# Mutating a nanobody against a DUF6265 domain-containing protein

The target is a DUF6265 domain-containing protein from Flavilitoribacter nigricans.

Target sequence: MSRSERQRIGSMKYPHQKQTGLKNGVLATARPGWSGSEWCWKFSLLIWLGLFLSCSAAKTERLDFLTGTWKVSGKEQYEVWEKNGKRGFRGYAYRGTGAEQQITERLEIRLRNGRLVYEATVPDQNEGATIRFSLNEALTDRFSFENAQHDFPKKIQYRLLTADRIEVTVLGEAGKGFSYIQERE

Starting nanobody, numbered sequentially along its chain: QVQLQESGGGLVQAGGSLRLSCAAAGRPISDYDVGWFRQAPGKEREFVGTMSGIGGYTYYADSVKGRFIISRDNAKNTVYLQMNSLKPEDTAVYYCAAKDAGIFLGGRYDYWGQGTQVTVSS

Here is the predicted structure of the unmutated complex.
Amino acid sequence: MSRSERQRIGSMKYPHQKQTGLKNGVLATARPGWSGSEWCWKFSLLIWLGLFLSCSAAKTERLDFLTGTWKVSGKEQYEVWEKNGKRGFRGYAYRGTGAEQQITERLEIRLRNGRLVYEATVPDQNEGATIRFSLNEALTDRFSFENAQHDFPKKIQYRLLTADRIEVTVLGEAGKGFSYIQERE
Amino acid sequence: QVQLQESGGGLVQAGGSLRLSCAAAGRPISDYDVGWFRQAPGKEREFVGTMSGIGGYTYYADSVKGRFIISRDNAKNTVYLQMNSLKPEDTAVYYCAAKDAGIFLGGRYDYWGQGTQVTVSS
């Protein structure tokens, strides 16, 4: 069943399936207040307008560290993020420098139905179709954006190592994939 | 940009093995995701497998999984396709192709070799 669903239309298409979970093992700091939506419910009747705006900002603020330009260690490959209003981030990945830059992916993180969703559009594929990955809110040591129905990747993970270094992990079926370091420019 | 040249095609009996090479010139092969594609007469070009430039991760079409192995030799600037347990339905022109390395292995492959014929006789 999953084999036939992975067959591509044309040479490189994105069929659907399965998600694998990852074990949480990092004990840096607890995040007991990370569930902003639960907090939003407590205040919705009393200060609805102010509370609504505050809840949206709180969810996106956890990713503020992403803003800026990140360089893949040892390569001329880059990922840029900037705030996109109060509800998310806009970004892109590119290769090269100066006038030789070539954008490889256009990226967004936005709130959709109260959840952060990572969206990627790969140029010249499926007429610019967007692939969506939802944040796994159960993880405390990293931000894991997941789509079990996507062939590869199924998970795109950001783990903050220092203010200027992040580990990106890209996973497919059975938790197999690769990781690399990006450094802030 | 990068220029690709396949080699190693030929005639082989069913059940046999063959290794294709994809030699790159102009740029380091590890800057690219490198895919293998094939096209039989009268059919659409189909995906065979790919190796990521970042990390060397390999991903295969179901029809070849377990029989074909992609490897890379950075010193020779070459990606290989080891084809084992070949079947007559593997008969096709095989192409290697490259795109800028990224986290998505799908997408448009911009740089193509000229192809090498593989014929598997029964």

All structures and binding outcomes here are computed predictions rather than measurements.

## Step 1: Y57->K/I103->P

With Y57->K/I103->P, predicted binding is far weaker than for the starting design, the first template. Binder Y57 (CDR2) lies against target F152, K176, G177 and F178, and binder I103 (CDR3) against target I156, V170 and Y180. The variant cannot be placed reliably. Lysine removes an aromatic face and proline constrains the backbone, so either could be responsible.

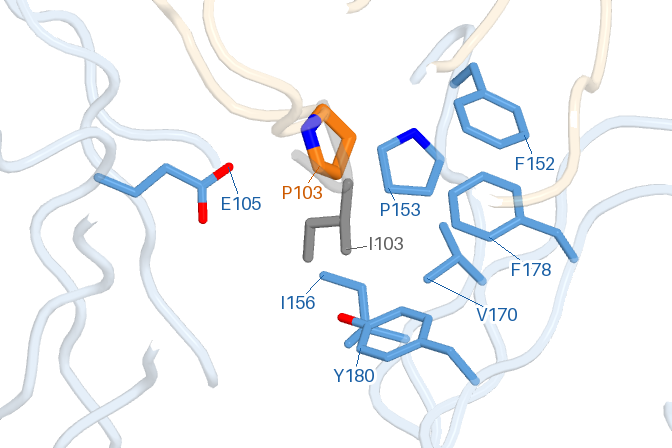
I103->P, overlaid on the template's pose near target I156, V170 and Y180, with the old side chain gray, the new one orange and target residues blue. These views use one predicted model apiece and draw its polar contacts as dashes; a bond that most other predictions lack is treated as absent in the text.

## Step 2: D100->E/F104->Y

In the presence of D100->E/F104->Y, both in CDR3, modelled binding appears diminished. Binder F104 sits among target E105, A120, V122, F133, H150, P153 and I156. Tyrosine hydrogen-bonds to E105 but otherwise keeps only P153, suggesting that its hydroxyl suits this largely nonpolar pocket poorly. The binder also moves, and its E100 lacks the salt bridge D100 makes with target R95.

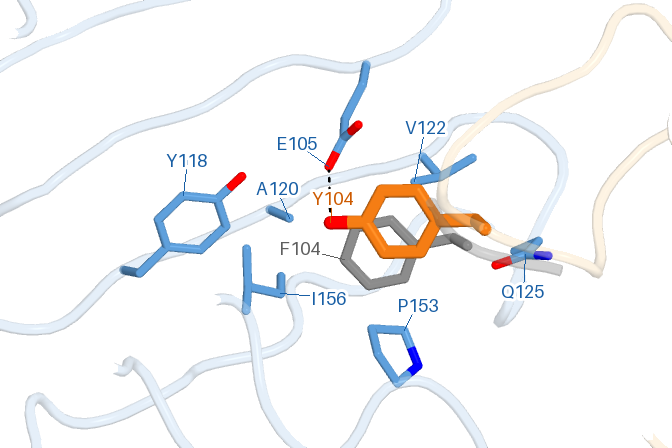
F104->Y beside target E105, A120, P153 and I156.

## Step 3: I54->L/G107->R

The consequence of I54->L/G107->R is a predicted gain in binding, and this design becomes the template. Binder L54 (CDR2) meets target K75, F178 and Y180, as isoleucine does, while R107 (CDR3) finds no lasting partner. The binder resettles, and its G53 gains a backbone hydrogen bond to target K75. That bond may help, but neither mutation can be credited alone.

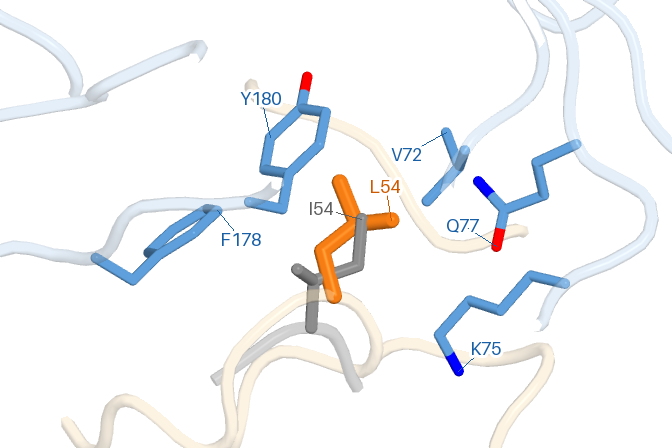
I54->L beside target K75, F178 and Y180.

## Step 4: S30->R/S52->R

If S30->R/S52->R is introduced, the nanobody is expected to be a looser partner. Binder position 30 (CDR1) keeps its backbone hydrogen bond to target K75, and position 52 (CDR2) still rests on target F178. The contacts do not explain the loss, though added bulk and positive charge near K75 could contribute.

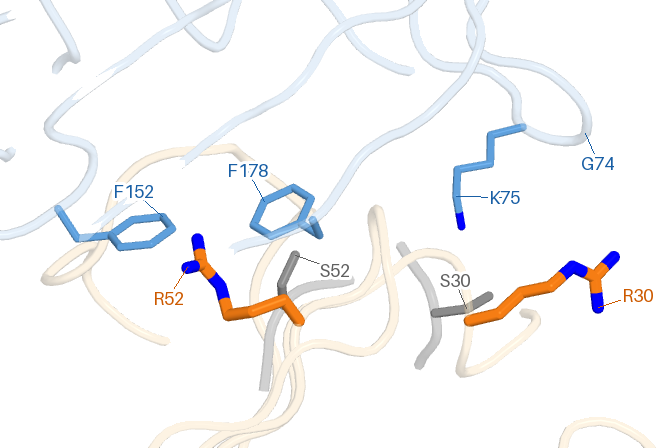
S30->R/S52->R near target K75 and F178.

## Step 5: D31->R/F104->P

With D31->R/F104->P, computed binding comes out far weaker than for the template, and no dependable complex emerges. Binder D31 (CDR1) only grazes target R95, but arginine would bring like charges together. Proline takes the binder's F104 ring away from target A120, F133, H150 and P153, probably leaving that pocket underfilled.

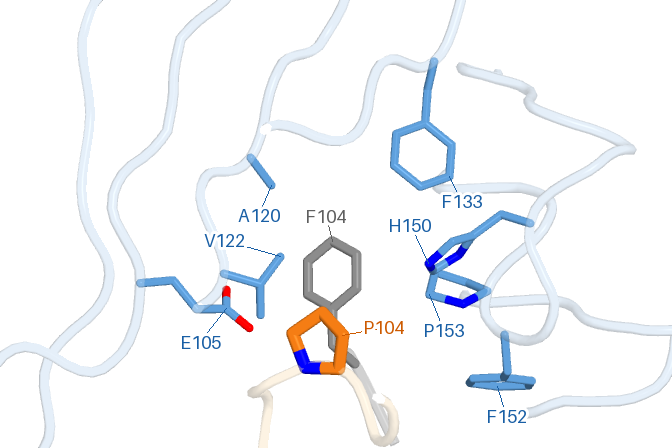
F104->P, overlaid on the template's pose among target A120, F133, H150 and P153.

## Step 6: L54->Y/L105->Y

For L54->Y/L105->Y, the prediction is weakened binding. Binder Y54 retains target K75, F178 and Y180 and adds a hydrogen bond to Q77, while binder Y105 (CDR3) stays against target F152. However, the backbone bond from binder G53 to K75 disappears, and the new bond may be a poor exchange for it.

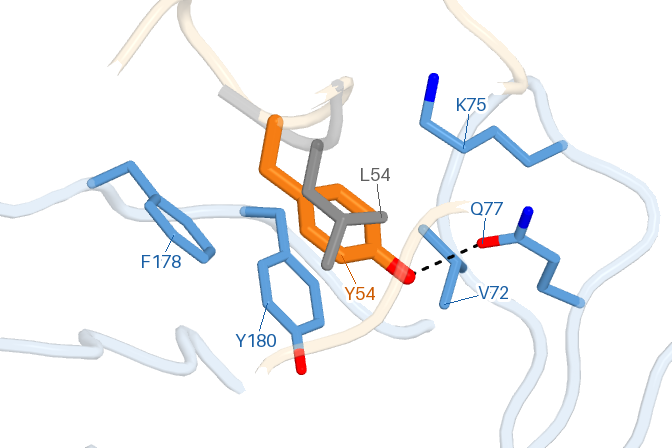
L54->Y beside target K75, Q77, F178 and Y180.

## Step 7: G53->D/Y57->T

In the presence of G53->D/Y57->T, both in CDR2, modelled binding appears greatly diminished, with no credible docking arrangement. Aspartate adds a side chain where the binder's backbone approaches target K75. Threonine is probably too small to replace the tyrosine ring across target F152 and F178. As in step 1, a large loss accompanies removal of Y57, though never as the only change.

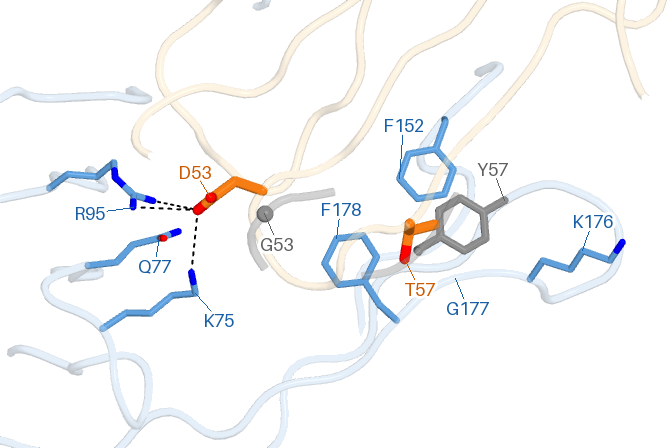
G53->D/Y57->T near target K75, F152 and F178.

## Step 8: D100->E/G102->S

D100->E/G102->S brings a predicted gain and is carried forward into the template. In CDR3, binder E100 keeps the salt bridge to target R95 but leaves target T104. Binder S102 hydrogen-bonds to target E105, which glycine only brushes. As the binder shifts, its D31 also pairs with R95 and its F104 reaches target I156. D100->E also appears in step 2, so its value may depend on the accompanying mutation.

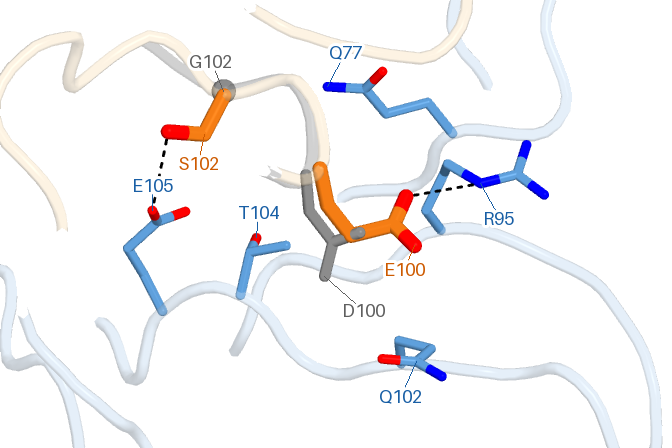
D100->E/G102->S beside target R95, T104 and E105.

## Step 9: E100->G/F104->I

If E100->G/F104->I is built in, the nanobody is expected to be a much looser partner. Glycine gives up the salt bridge to target R95, and binder D31 loses its own as the complex rearranges. Binder I104 makes a backbone hydrogen bond to target E105 and retains A120, F133 and P153, but misses H150 and I156. Lost charge pairing and a less well filled pocket probably both count.

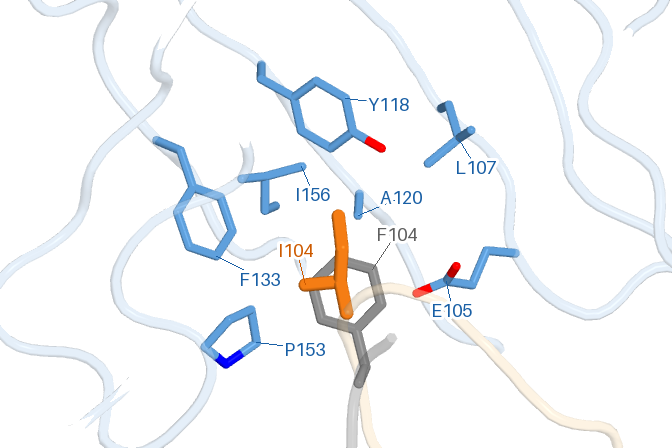
F104->I among target E105, A120, F133, P153 and I156.

## Step 10: G106->D/R107->Y

With G106->D/R107->Y in CDR3, computed binding comes out weaker. In the current template, binder R107 has found partners: it forms a salt bridge with target E105, hydrogen-bonds to the backbone of target T104 and leans on V122. Tyrosine keeps only V122. Binder D106 gains a hydrogen bond to target H150, and binder F104 trades target I156 for I131, but binder D31 leaves R95. The lost salt bridges plausibly outweigh the additions.

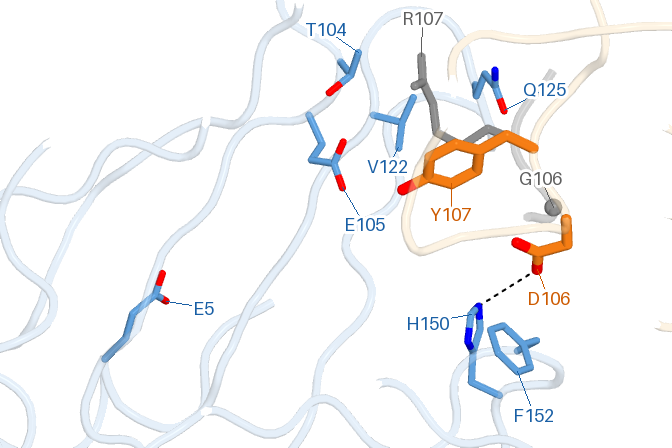
G106->D/R107->Y near target T104, E105, V122 and H150.

## Step 11: G53->L/S102->G

For G53->L/S102->G, the prediction is sharply weakened binding. The binder moves, and its L53 merely skims target K75 and Q77, without the backbone bond to K75. Binder G102 cannot supply serine's hydrogen bond to target E105. Earlier templates manage with G102, so this result and step 7 hint that position 53 has little room for a side chain.

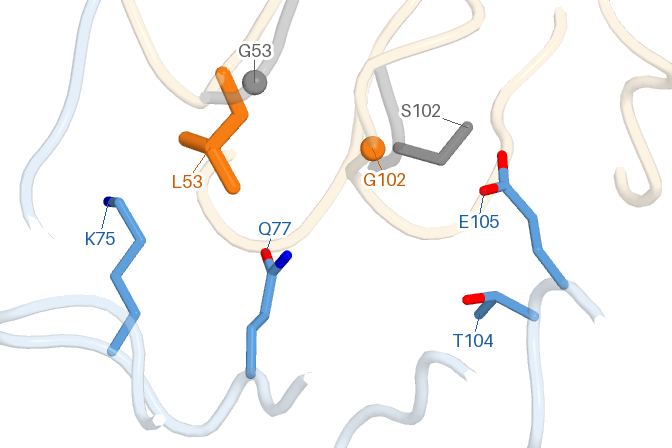
G53->L/S102->G near target K75, Q77 and E105.

## Step 12: R27->Q/L54->M

In the presence of R27->Q/L54->M, modelled binding appears essentially unaffected, and the template stays. Glutamine at binder position 27 (CDR1) removes a positive charge near target R95 without finding a partner. Binder M54 loses target K75 but keeps Q77, F178 and Y180, so a flexible nonpolar side chain seems acceptable there.

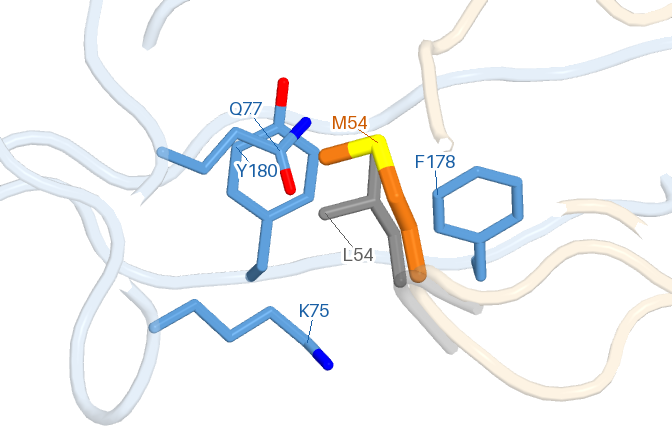
L54->M beside target K75, Q77, F178 and Y180.

## Step 13: D31->N/I103->L

The consequence of D31->N/I103->L is a large predicted loss. Binder N31 still touches target R95 but has no charge for a salt bridge. Binder L103 keeps target I156 and Y180 yet loses V170, and the binder's position changes. Both mutations are conservative, which suggests that charge at 31, exact shape at 103, or both matter.

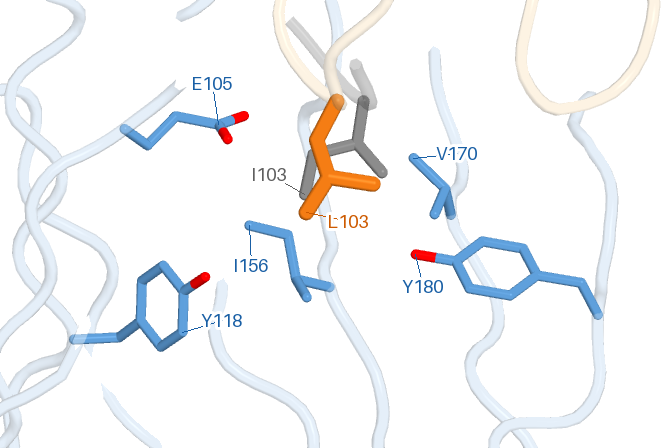
I103->L beside target I156, V170 and Y180.

## Step 14: R27->P/I103->V

If R27->P/I103->V is introduced, the nanobody is expected to bind more loosely. Binder P27 has no stable contact, and the shorter V103 holds target V170 and Y180 but falls short of I156. The complex shifts, bringing binder E100 against target T104. Since R27 seems dispensable in step 12, valine is the likelier cause, although proline could also distort CDR1.

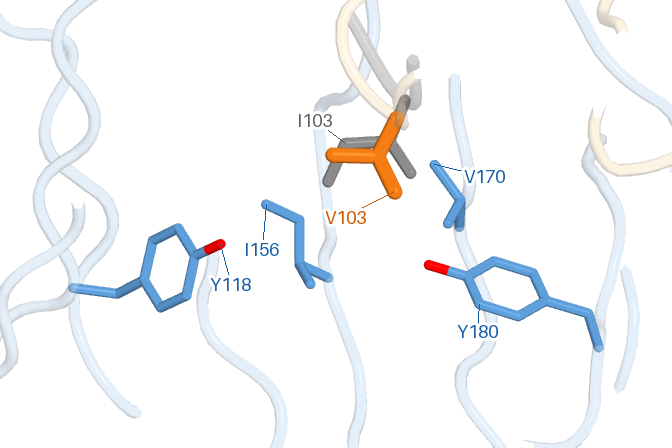
I103->V beside target I156, V170 and Y180.

## Step 15: L54->F/G106->P

With L54->F/G106->P, computed binding comes out about equal to the template, which is retained. Binder F54 adds target V72 to leucine's partners, and P106 just grazes target Q125. After some repositioning, binder K99 forms a salt bridge with target D124, binder I103 reaches F178, and binder F104 reaches V122, which binder R107 leaves. The extra contacts bring no clear predicted benefit.

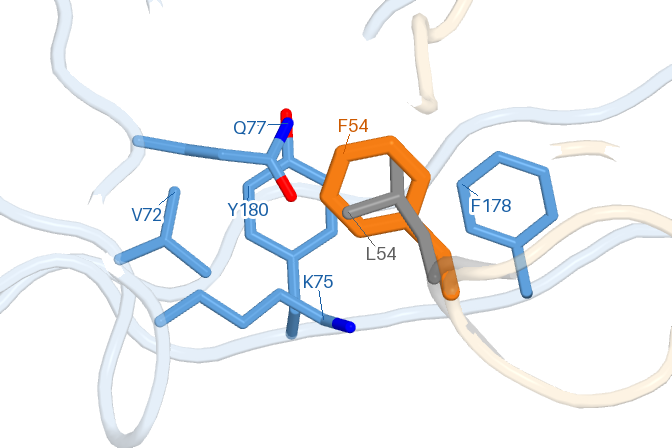
L54->F beside target V72, K75, Q77, F178 and Y180.

## What the target wants from a binder

The best design is the template from step 8, carrying I54->L/D100->E/G102->S/G107->R. It is predicted to bind far better than the starting nanobody, with a confidently modelled interface.

Final sequence: QVQLQESGGGLVQAGGSLRLSCAAAGRPISDYDVGWFRQAPGKEREFVGTMSGLGGYTYYADSVKGRFIISRDNAKNTVYLQMNSLKPEDTAVYYCAAKEASIFLGRRYDYWGQGTQVTVSS

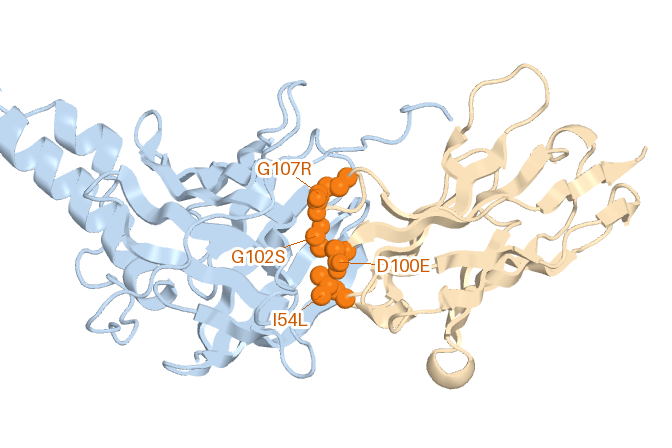
The whole final complex, with the target pale blue, the binder pale orange and side chains that differ from the start as orange spheres.

Because mutations come in pairs, preferences at single positions remain inferences. The predictions favor a closely fitted nonpolar core: binder F104 in the pocket around target A120, F133 and P153, binder I103 spanning target I156, V170 and Y180, and binder Y57 across target F152 and F178. Binder position 54 is more permissive, with leucine, methionine and phenylalanine all appearing in comparable designs.

Around that core, they favor acidic binder residues at 31 and 100 for target R95, a small hydrogen-bonding serine at 102 and an arginine at 107 for target E105, and glycine at 53, whose backbone meets target K75.

The changes to avoid, on these predictions, are replacing Y57, I103 or F104, even with close relatives, adding a side chain at 53, placing arginines at 30 and 52 together, and giving up the salt bridges to target R95 or E105 for a new hydrogen bond elsewhere.